Substitutions in an antibody against a bacterial carrier domain

The target is a carrier domain-containing protein from Gammaproteobacteria, possibly just one domain of it. Its site combines helices and loops, with acidic side chains surrounding a few hydrophobic ones.

Target sequence: MNEGQVIELVKEVLVSDLDEITLETELNEDNWDSLAVVTFIALVNEKYDVVFPADKAIMAETVKDLLI

The binder is an antibody Fv, starting from: VH: QVQLKQSDAELVKPGASVKISCKASGYTFTRFIIHWVKQKPEQGLDWIGYIIPLVGLTKYNEKFKDKVTLTADKSSSTASMHLNSLTSEDSAVYFCKRGFRRSDYWGQGTTLTVSS VL: DILMTQSHKFMSTSVGDRVSITCKASQDVEKYLAWYQQKPGRSPKVLIYSASKRYTGVPDRFTGSGSGTDFTLTISNVQSEDLTDYFCQQLGVSPYTFGVGTKLELK

The predicted pose of the binder on its target:
């Protein structure tokens, strides 16, 4: 996945009222809970036929950390 | 107030099994991952594994995969760890912990003593 | 498994001093390093996550630094309540391994 693809997926997951999602956007307890993680993994699989590593999604601290 | 309340200390015989529970309150149980940690006084801390209560997905430290089974019961907001075929090496304090990222909610610990 | 080495089991210091506790990973763990404090009979407490970020409510005298394999927890202006145990944990590669800990003692 490229940067634009990851950003679009994160926008969809966060159901975002955030004005802007960038690679530096923080993924924390408030916005990146278990539902967000599971939804992100499911969307990656649905759109790109890729099994995203759960550990990488769980441990992500910023959107950039989802570029693997 | 977020709280993880663990079951009481256990004294058990070798070869037995035990279940250590971790009841969550003060938050939506399915929103966060529960990790389990083993602590022996002179050997430090070992990460056992985690469970995602929302979907029941688990991951284990390979060292514990044949010893430990992690479960979560959404209806009671309780995560549990089952240890089988107990030996003296399983004697330790066991902690549940909610998440890693900006999360500092630990259970109080459960002391397991395996004694002949 | 990634071995986390805290080279000193014990370190002596005085109230008001600056002390640095080190942690070395056997492999590159990028920024994925946490520091914990633990008092006797208590659960561990997160001080630092992502190598350098303080957890909410942690005094600014606690500073984390480093990346890759070499990490440091620095405590400036040591207080009497800081004289306890400190552990690092890598969170980069499962299994998420801990250092054996460093006990900070009064000189």
């Amino acid at each position: 996945m490229n940067e634009g693809q990851v950003i679009e997926l994160v926008k969809e997951v966060l159901v975002s009222d955030l004005d802007e999602i960038t690679l530096e956007t923080e993924l924390n307890e408030d916005n990146w809970d278990s539902l967000a993680v599971v939804t992100f993994i499911a969307l990656v699989n649905e759109k790109y036929d890729v099994v995203f590593p759960a550990d990488k999604a769980i441990m992500a601290e910023t959107v950039k950390d989802l570029l693997i | 107030q977020v709280q993880l309340k663990q079951s009481d200390a256990e004294l058990v015989k070798p070869g037995a099994s035990v279940k250590i529970s971790c009841k969550a309150s003060g938050y939506t149980f399915t929103r966060f991952i529960i990790h389990w940690v083993k602590q022996k006084p002179e050997q430090g801390l070992d990460w056992i594994g985690y469970i995602i209560p929302l979907v029941g997905l688990t991951k284990y430290n390979e060292k514990f995969k044949d010893k430990v089974t992690l479960t979560a019961d959404k209806s009671s907001s309780t995560a549990s760890m089952h240890l089988n075929s107990l030996t003296s090496e399983d004697s330790a304090v066991y902690f549940c912990k909610r998440g890693f990222r900006r999360s500092d909610y630990w259970g109080q610990g459960t002391t397991l003593t395996v004694s002949s | 498994d990634i071995l986390m080495t805290q080279s000193h089991k014990f370190m002596s210091t005085s109230v008001g001093d600056r002390v640095s506790i080190t942690c070395k990973a056997s492999q590159d763990v990028e920024k994925y390093l946490a520091w914990y404090q633990q008092k006797p009979g208590r659960s561990p407490k997160v001080l630092i996550y992502s190598a350098s970020k303080r957890y909410t409510g942690v005094p600014d005298r606690f500073t984390g630094s480093g990346s890759g394999t070499d990490f440091t927890l620095t405590i400036s202006n040591v207080q009497s309540e800081d004289l306890t145990d400190y552990f690092c944990q890598q969170l980069g590669v499962s299994p998420y391994t801990f250092g054996v800990g460093t006990k900070l003692e009064l000189k």

Numbering runs sequentially along each chain. Antibody residues are labelled heavy-chain or light-chain, and unlabelled residues are the target's. All structures and effects here are computer predictions, not measurements. Each trial modifies the best design so far, the incumbent, and is compared with it.

The first trial is heavy-chain L54Y, in CDR-H2, where leucine rests against S34 and L35. Predicted binding is far weaker. The variant has no reliable pose, but the ring may be too bulky for this spot against a helix.

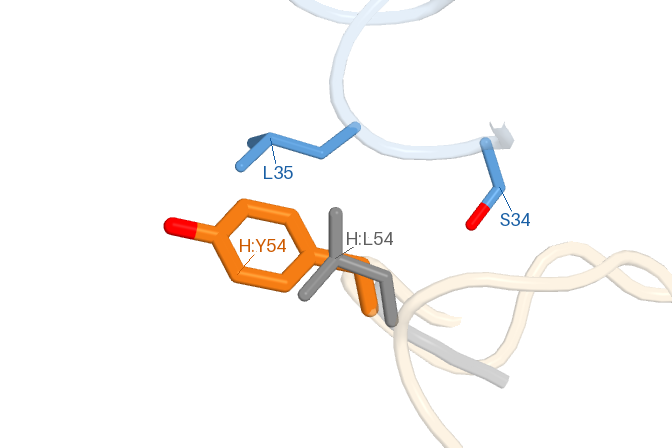
Heavy-chain L54Y beside S34 and L35, with the old side chain gray, the new one orange and target residues blue, as in all close-ups. Throughout, dashed lines are the polar contacts of just the one model drawn; the text follows the consensus of the predictions, so the two can differ.

Light-chain S50D replaces a CDR-L2 serine that hydrogen bonds to E61. It is predicted to weaken binding greatly, and the model cannot settle on a placement. A carboxylate facing a glutamate would plausibly be repelled.

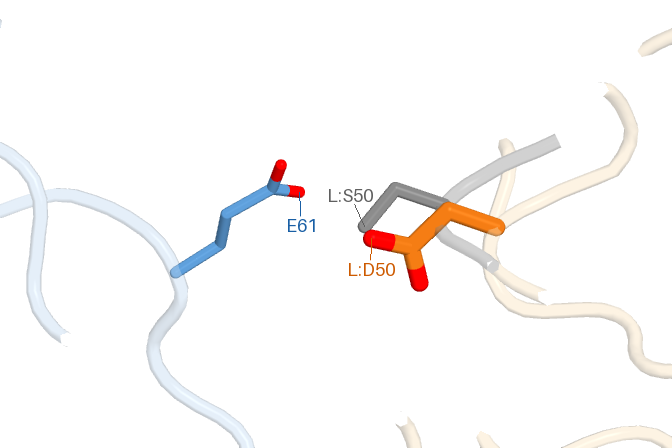
Light-chain S50D with E61.

Heavy-chain R98L, in CDR-H3, changes an arginine that forms a salt bridge with E29. Predicted binding is about the same, so the incumbent stays. Leucine makes no lasting contact, and heavy-chain F32 loses a backbone hydrogen bond to S34. New contacts elsewhere, with K56, I58 and M59, may compensate.

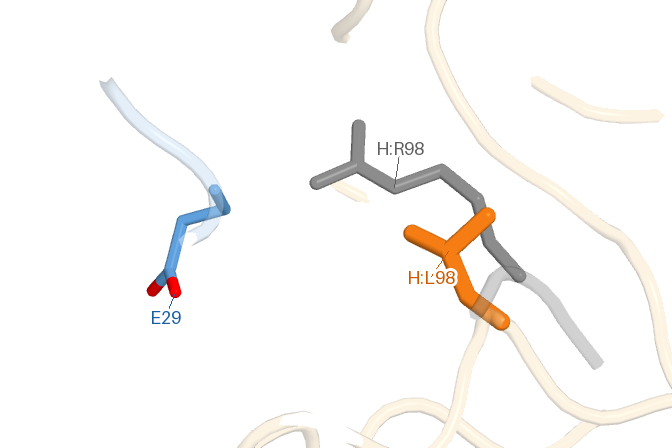
Heavy-chain R98L with E29.

Light-chain Y49F removes the hydroxyl from a framework tyrosine that grazes E61. The variant performs much like the incumbent in silico and is not kept. Phenylalanine makes no consistent contact, suggesting that the hydroxyl contributes little.

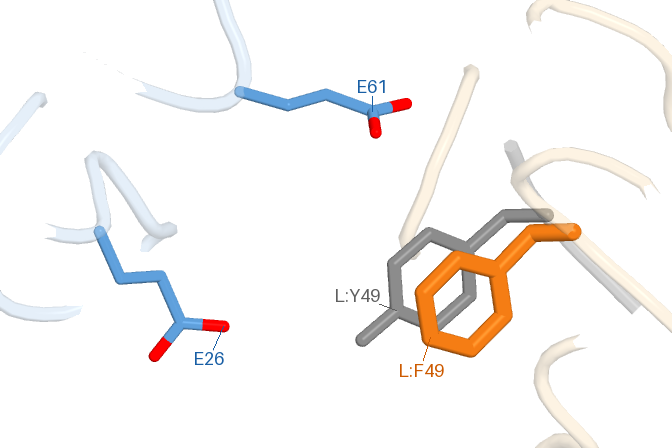
Light-chain Y49F with E26 and E61.

The next trial combines heavy-chain R31Y with light-chain S50D. The CDR-H1 arginine packs and forms a salt bridge with D33 and hydrogen bonds to S34, while the serine bonds to E61. The pair is expected to be a far weaker binder, with no dependable pose. The aspartate was very damaging alone, so the tyrosine's effect cannot be read.

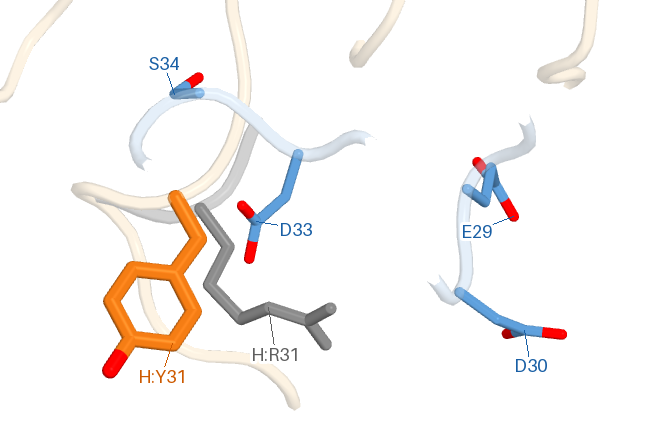
Heavy-chain R31Y, laid onto the earlier design's pose, with E29, D30, D33 and S34.

Light-chain S94Q lengthens a CDR-L3 residue that only brushes D55. Predicted binding is much weaker, and the complex is uncertain. So faint a contact does not explain the loss, though glutamine may lack room.

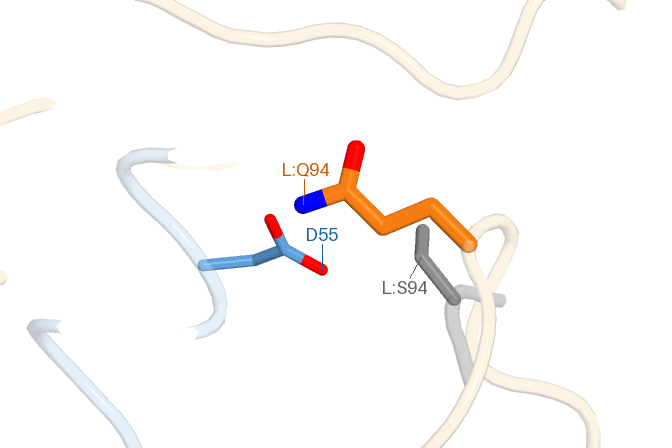
Light-chain S94Q with D55.

In heavy-chain Y50H/S103Y, the CDR-H2 tyrosine being replaced hydrogen bonds to D55 and lies against I58, and the CDR-H3 serine hydrogen bonds to E29. The variant underperforms badly in silico and yields no trustworthy pose. Either the smaller, more polar ring or the added bulk near E29 could be responsible.

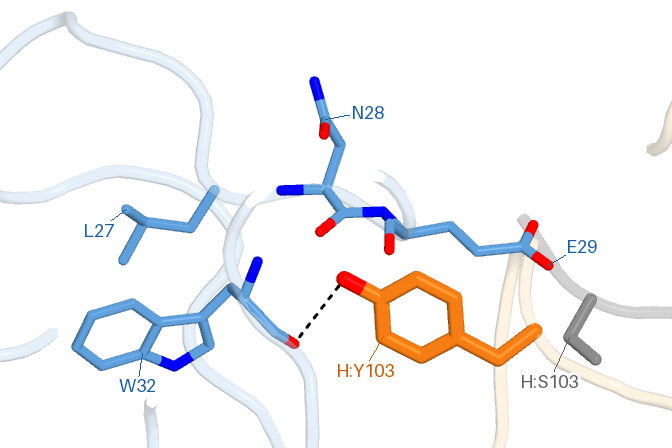
Heavy-chain S103Y with L27, N28, E29 and W32.

Light-chain Y32F/G92Y alters a CDR-L1 tyrosine that hydrogen bonds to D65 and a CDR-L3 glycine that just reaches K56. The pair is predicted to strengthen binding and becomes the incumbent. The phenylalanine packs against E61 and D65, and the new tyrosine makes a backbone hydrogen bond with K56. Light-chain S94 also gains a hydrogen bond to D55, and light-chain Y96 meets M59. The light chain seems to sit more snugly, though neither substitution can be credited alone.

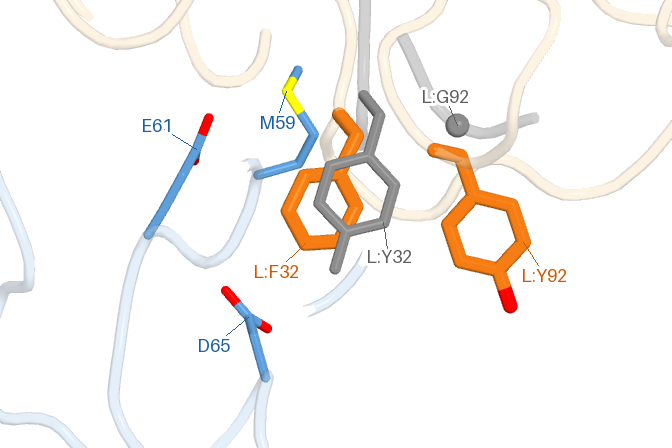
Light-chain Y32F/G92Y with M59, E61 and D65.

Light-chain K31R concerns a CDR-L1 lysine that paired with D65 at the start but has no stable contact in the incumbent. It outperforms in silico and is carried forward. Arginine forms salt bridges with both E61 and D65, probably because its broad guanidinium group can span two carboxylates.

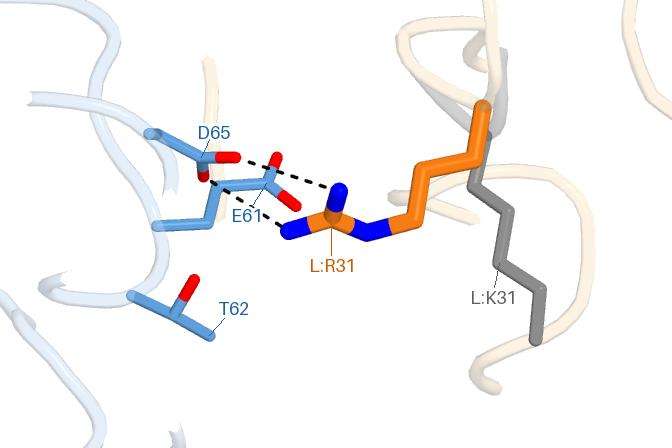
Light-chain K31R with E61, T62 and D65.

Heavy-chain Y105N joins light-chain R31N, changing a CDR-H3 tyrosine with no regular target contact and the arginine bridging E61 and D65. Predicted binding is far weaker, and no convincing pose emerges. Losing the positive charge is a plausible cause, but the tyrosine could also support its own loop.

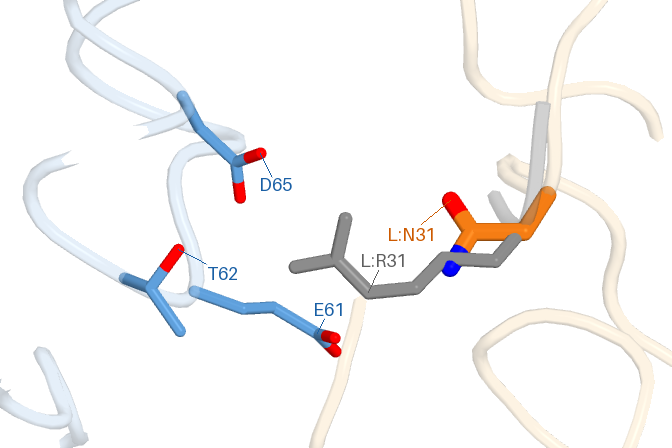
Light-chain R31N with E61, T62 and D65.

Heavy-chain R102G with light-chain R31E replaces two arginines, the first salt-bridged from CDR-H3 to E26, the second to E61 and D65. This variant is expected to be a weaker binder. Neither new residue holds a contact, heavy-chain R101 packs on W32, and light-chain E30 lies near the like-charged D65. Less positive charge may suit this acidic surface poorly, but the trial cannot separate the two substitutions.

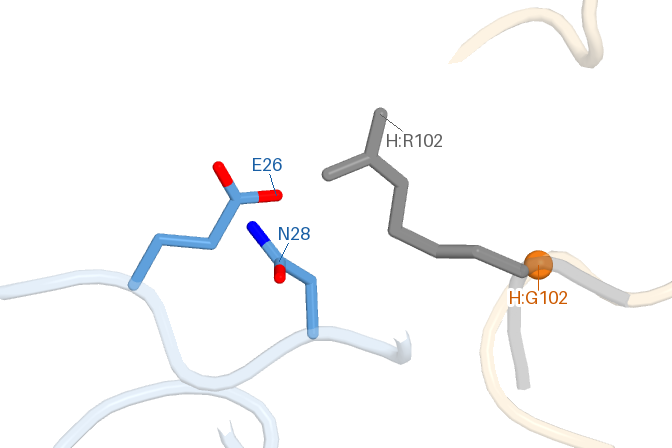
Heavy-chain R102G with E26 and N28.

Light-chain S50V returns to the serine that hydrogen bonds to E61. It is predicted to weaken binding. Valine packs against E61, heavy-chain R102 gains a salt bridge to that glutamate, and heavy-chain S103 loses its bond to E29. A branched, nonpolar group may crowd the glutamate and shift the neighbouring loop.

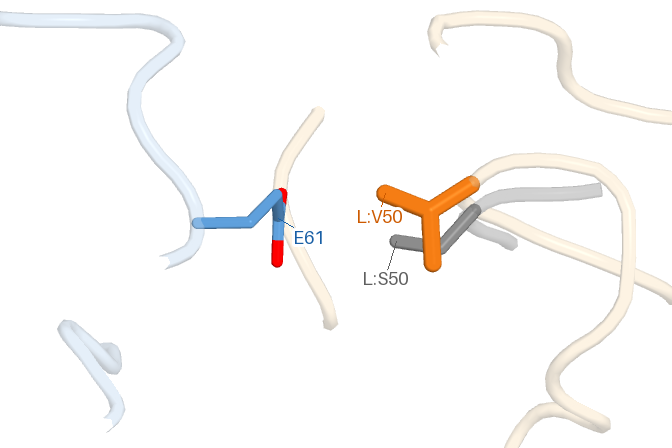
Light-chain S50V with E61.

Heavy-chain Y50M replaces a ring that, in this incumbent, packs on I58. Predicted binding is much weaker. Methionine still reaches I58, but heavy-chain S103 lets go of E29 and light-chain E30 approaches D65, while light-chain S94 gains a backbone hydrogen bond with D55. Hydrophobic contact alone seems insufficient, and the rigid ring may help position the antibody.

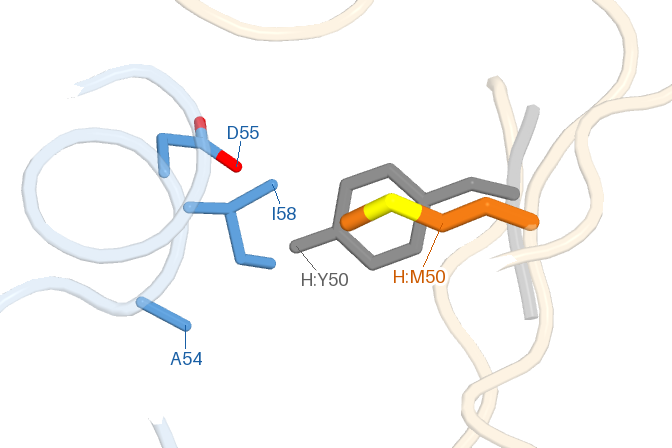
Heavy-chain Y50M with A54, D55 and I58.

Light-chain R31K/S52T changes the arginine paired with E61 and D65, along with a CDR-L2 serine that has no persistent contact. The variant underperforms in silico. Lysine bridges only to D65, and threonine stays out of contact. The missing E61 bridge is the likelier cause, consistent with the earlier lysine-to-arginine result.

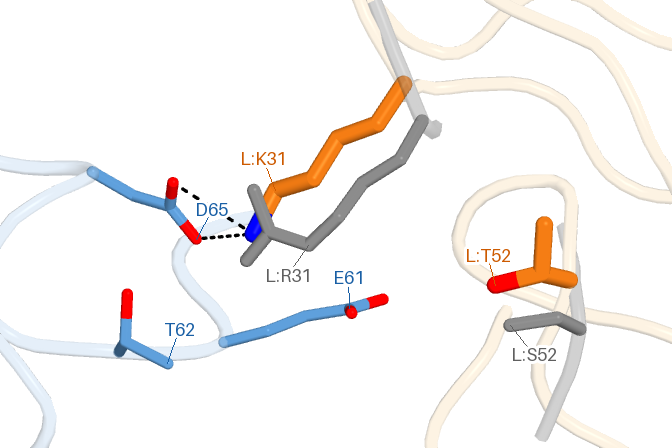
Light-chain R31K/S52T with E61, T62 and D65.

Heavy-chain Y50S puts a small side chain in place of the tyrosine lying on I58. It is expected to be a far weaker binder, and its placement is unresolved. Serine offers a hydroxyl without the ring or the reach. Together with the histidine and methionine variants, this suggests a need for tyrosine's size and shape.

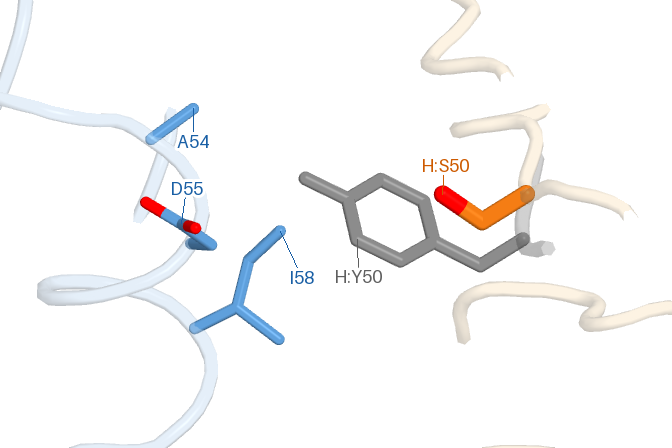
Heavy-chain Y50S with A54, D55 and I58.

Heavy-chain R102G is now tried alone, again at the arginine paired with E26. Predicted binding is stronger, and this becomes the incumbent. Glycine makes no steady contact and light-chain E30 sits close to D65, so the contacts do not explain the gain. Perhaps glycine lets CDR-H3 adopt a better shape. The result also points to light-chain R31E as the liability in the earlier pairing.

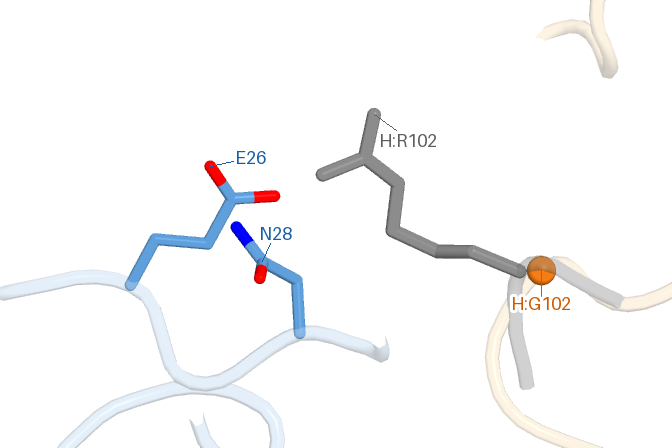
Heavy-chain R102G with E26 and N28.

Heavy-chain L57F with light-chain S50G changes a CDR-H2 leucine that skims A54 and the serine bonded to E61. Predicted binding is essentially unchanged, and the incumbent stands. Phenylalanine packs against A54, while glycine hardly reaches E61. A gain may offset a loss, or neither may matter much.

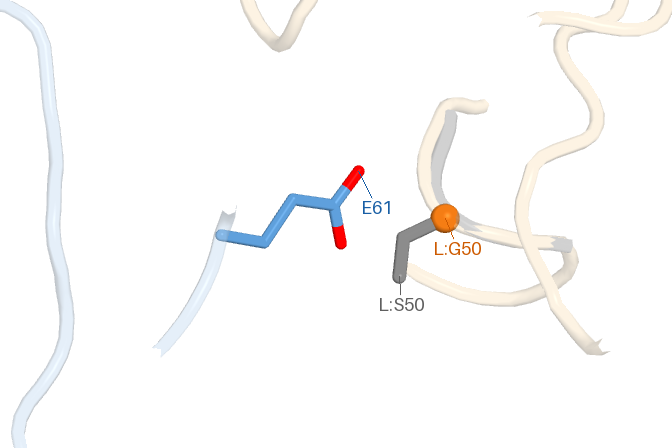
Light-chain S50G with E61.

The best design overall carries heavy-chain R102G and light-chain K31R/Y32F/G92Y. It has a confidently modelled interface and is expected to be a far stronger binder than the starting antibody.

Final sequence: VH: QVQLKQSDAELVKPGASVKISCKASGYTFTRFIIHWVKQKPEQGLDWIGYIIPLVGLTKYNEKFKDKVTLTADKSSSTASMHLNSLTSEDSAVYFCKRGFRGSDYWGQGTTLTVSS VL: DILMTQSHKFMSTSVGDRVSITCKASQDVERFLAWYQQKPGRSPKVLIYSASKRYTGVPDRFTGSGSGTDFTLTISNVQSEDLTDYFCQQLYVSPYTFGVGTKLELK

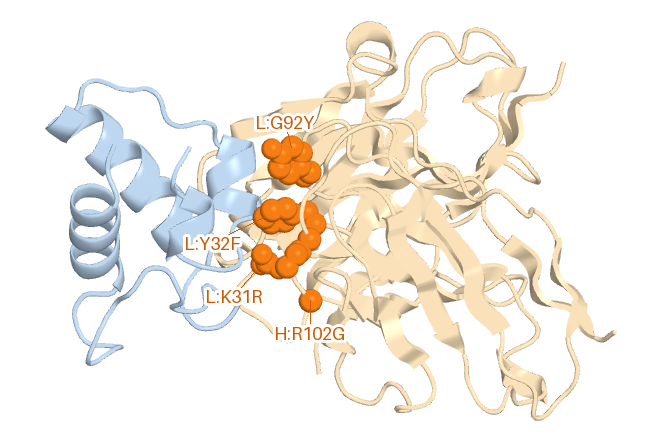
The final complex, with the target pale blue, the binder pale orange and side chains that differ from the start as orange spheres.

Against this target, the predictions favor close packing on the hydrophobic residues. That means tyrosine at heavy-chain 50 against I58 and D55, and leucine rather than tyrosine at heavy-chain 54 against S34 and L35. Heavy-chain I33, V55 and F100, which were never varied, cover I58, V38 and M59. The light-chain F32/Y92 pair extends the interface over E61, D65 and K56.

Around this core, the predictions favor selectively placed positive charge. Heavy-chain R31 pairs with D33 and heavy-chain K59 with D55, while heavy-chain R101 hydrogen bonds to the backbone of L27, W32, I58 and A60. Arginine is preferred at light-chain 31, although its salt bridges are not evident in the final model. Not every charge pair helps: heavy-chain R98 appears replaceable, and heavy-chain 102 does better as glycine.

Light-chain 50 appears to need something small and uncharged, and light-chain 94 prefers serine to glutamine. The predictions argue against acids at light-chain 31 and 50, facing E61 and D65, against extra bulk at heavy-chain 54 and light-chain 50 and 94, and against giving up the heavy-chain Y50 ring.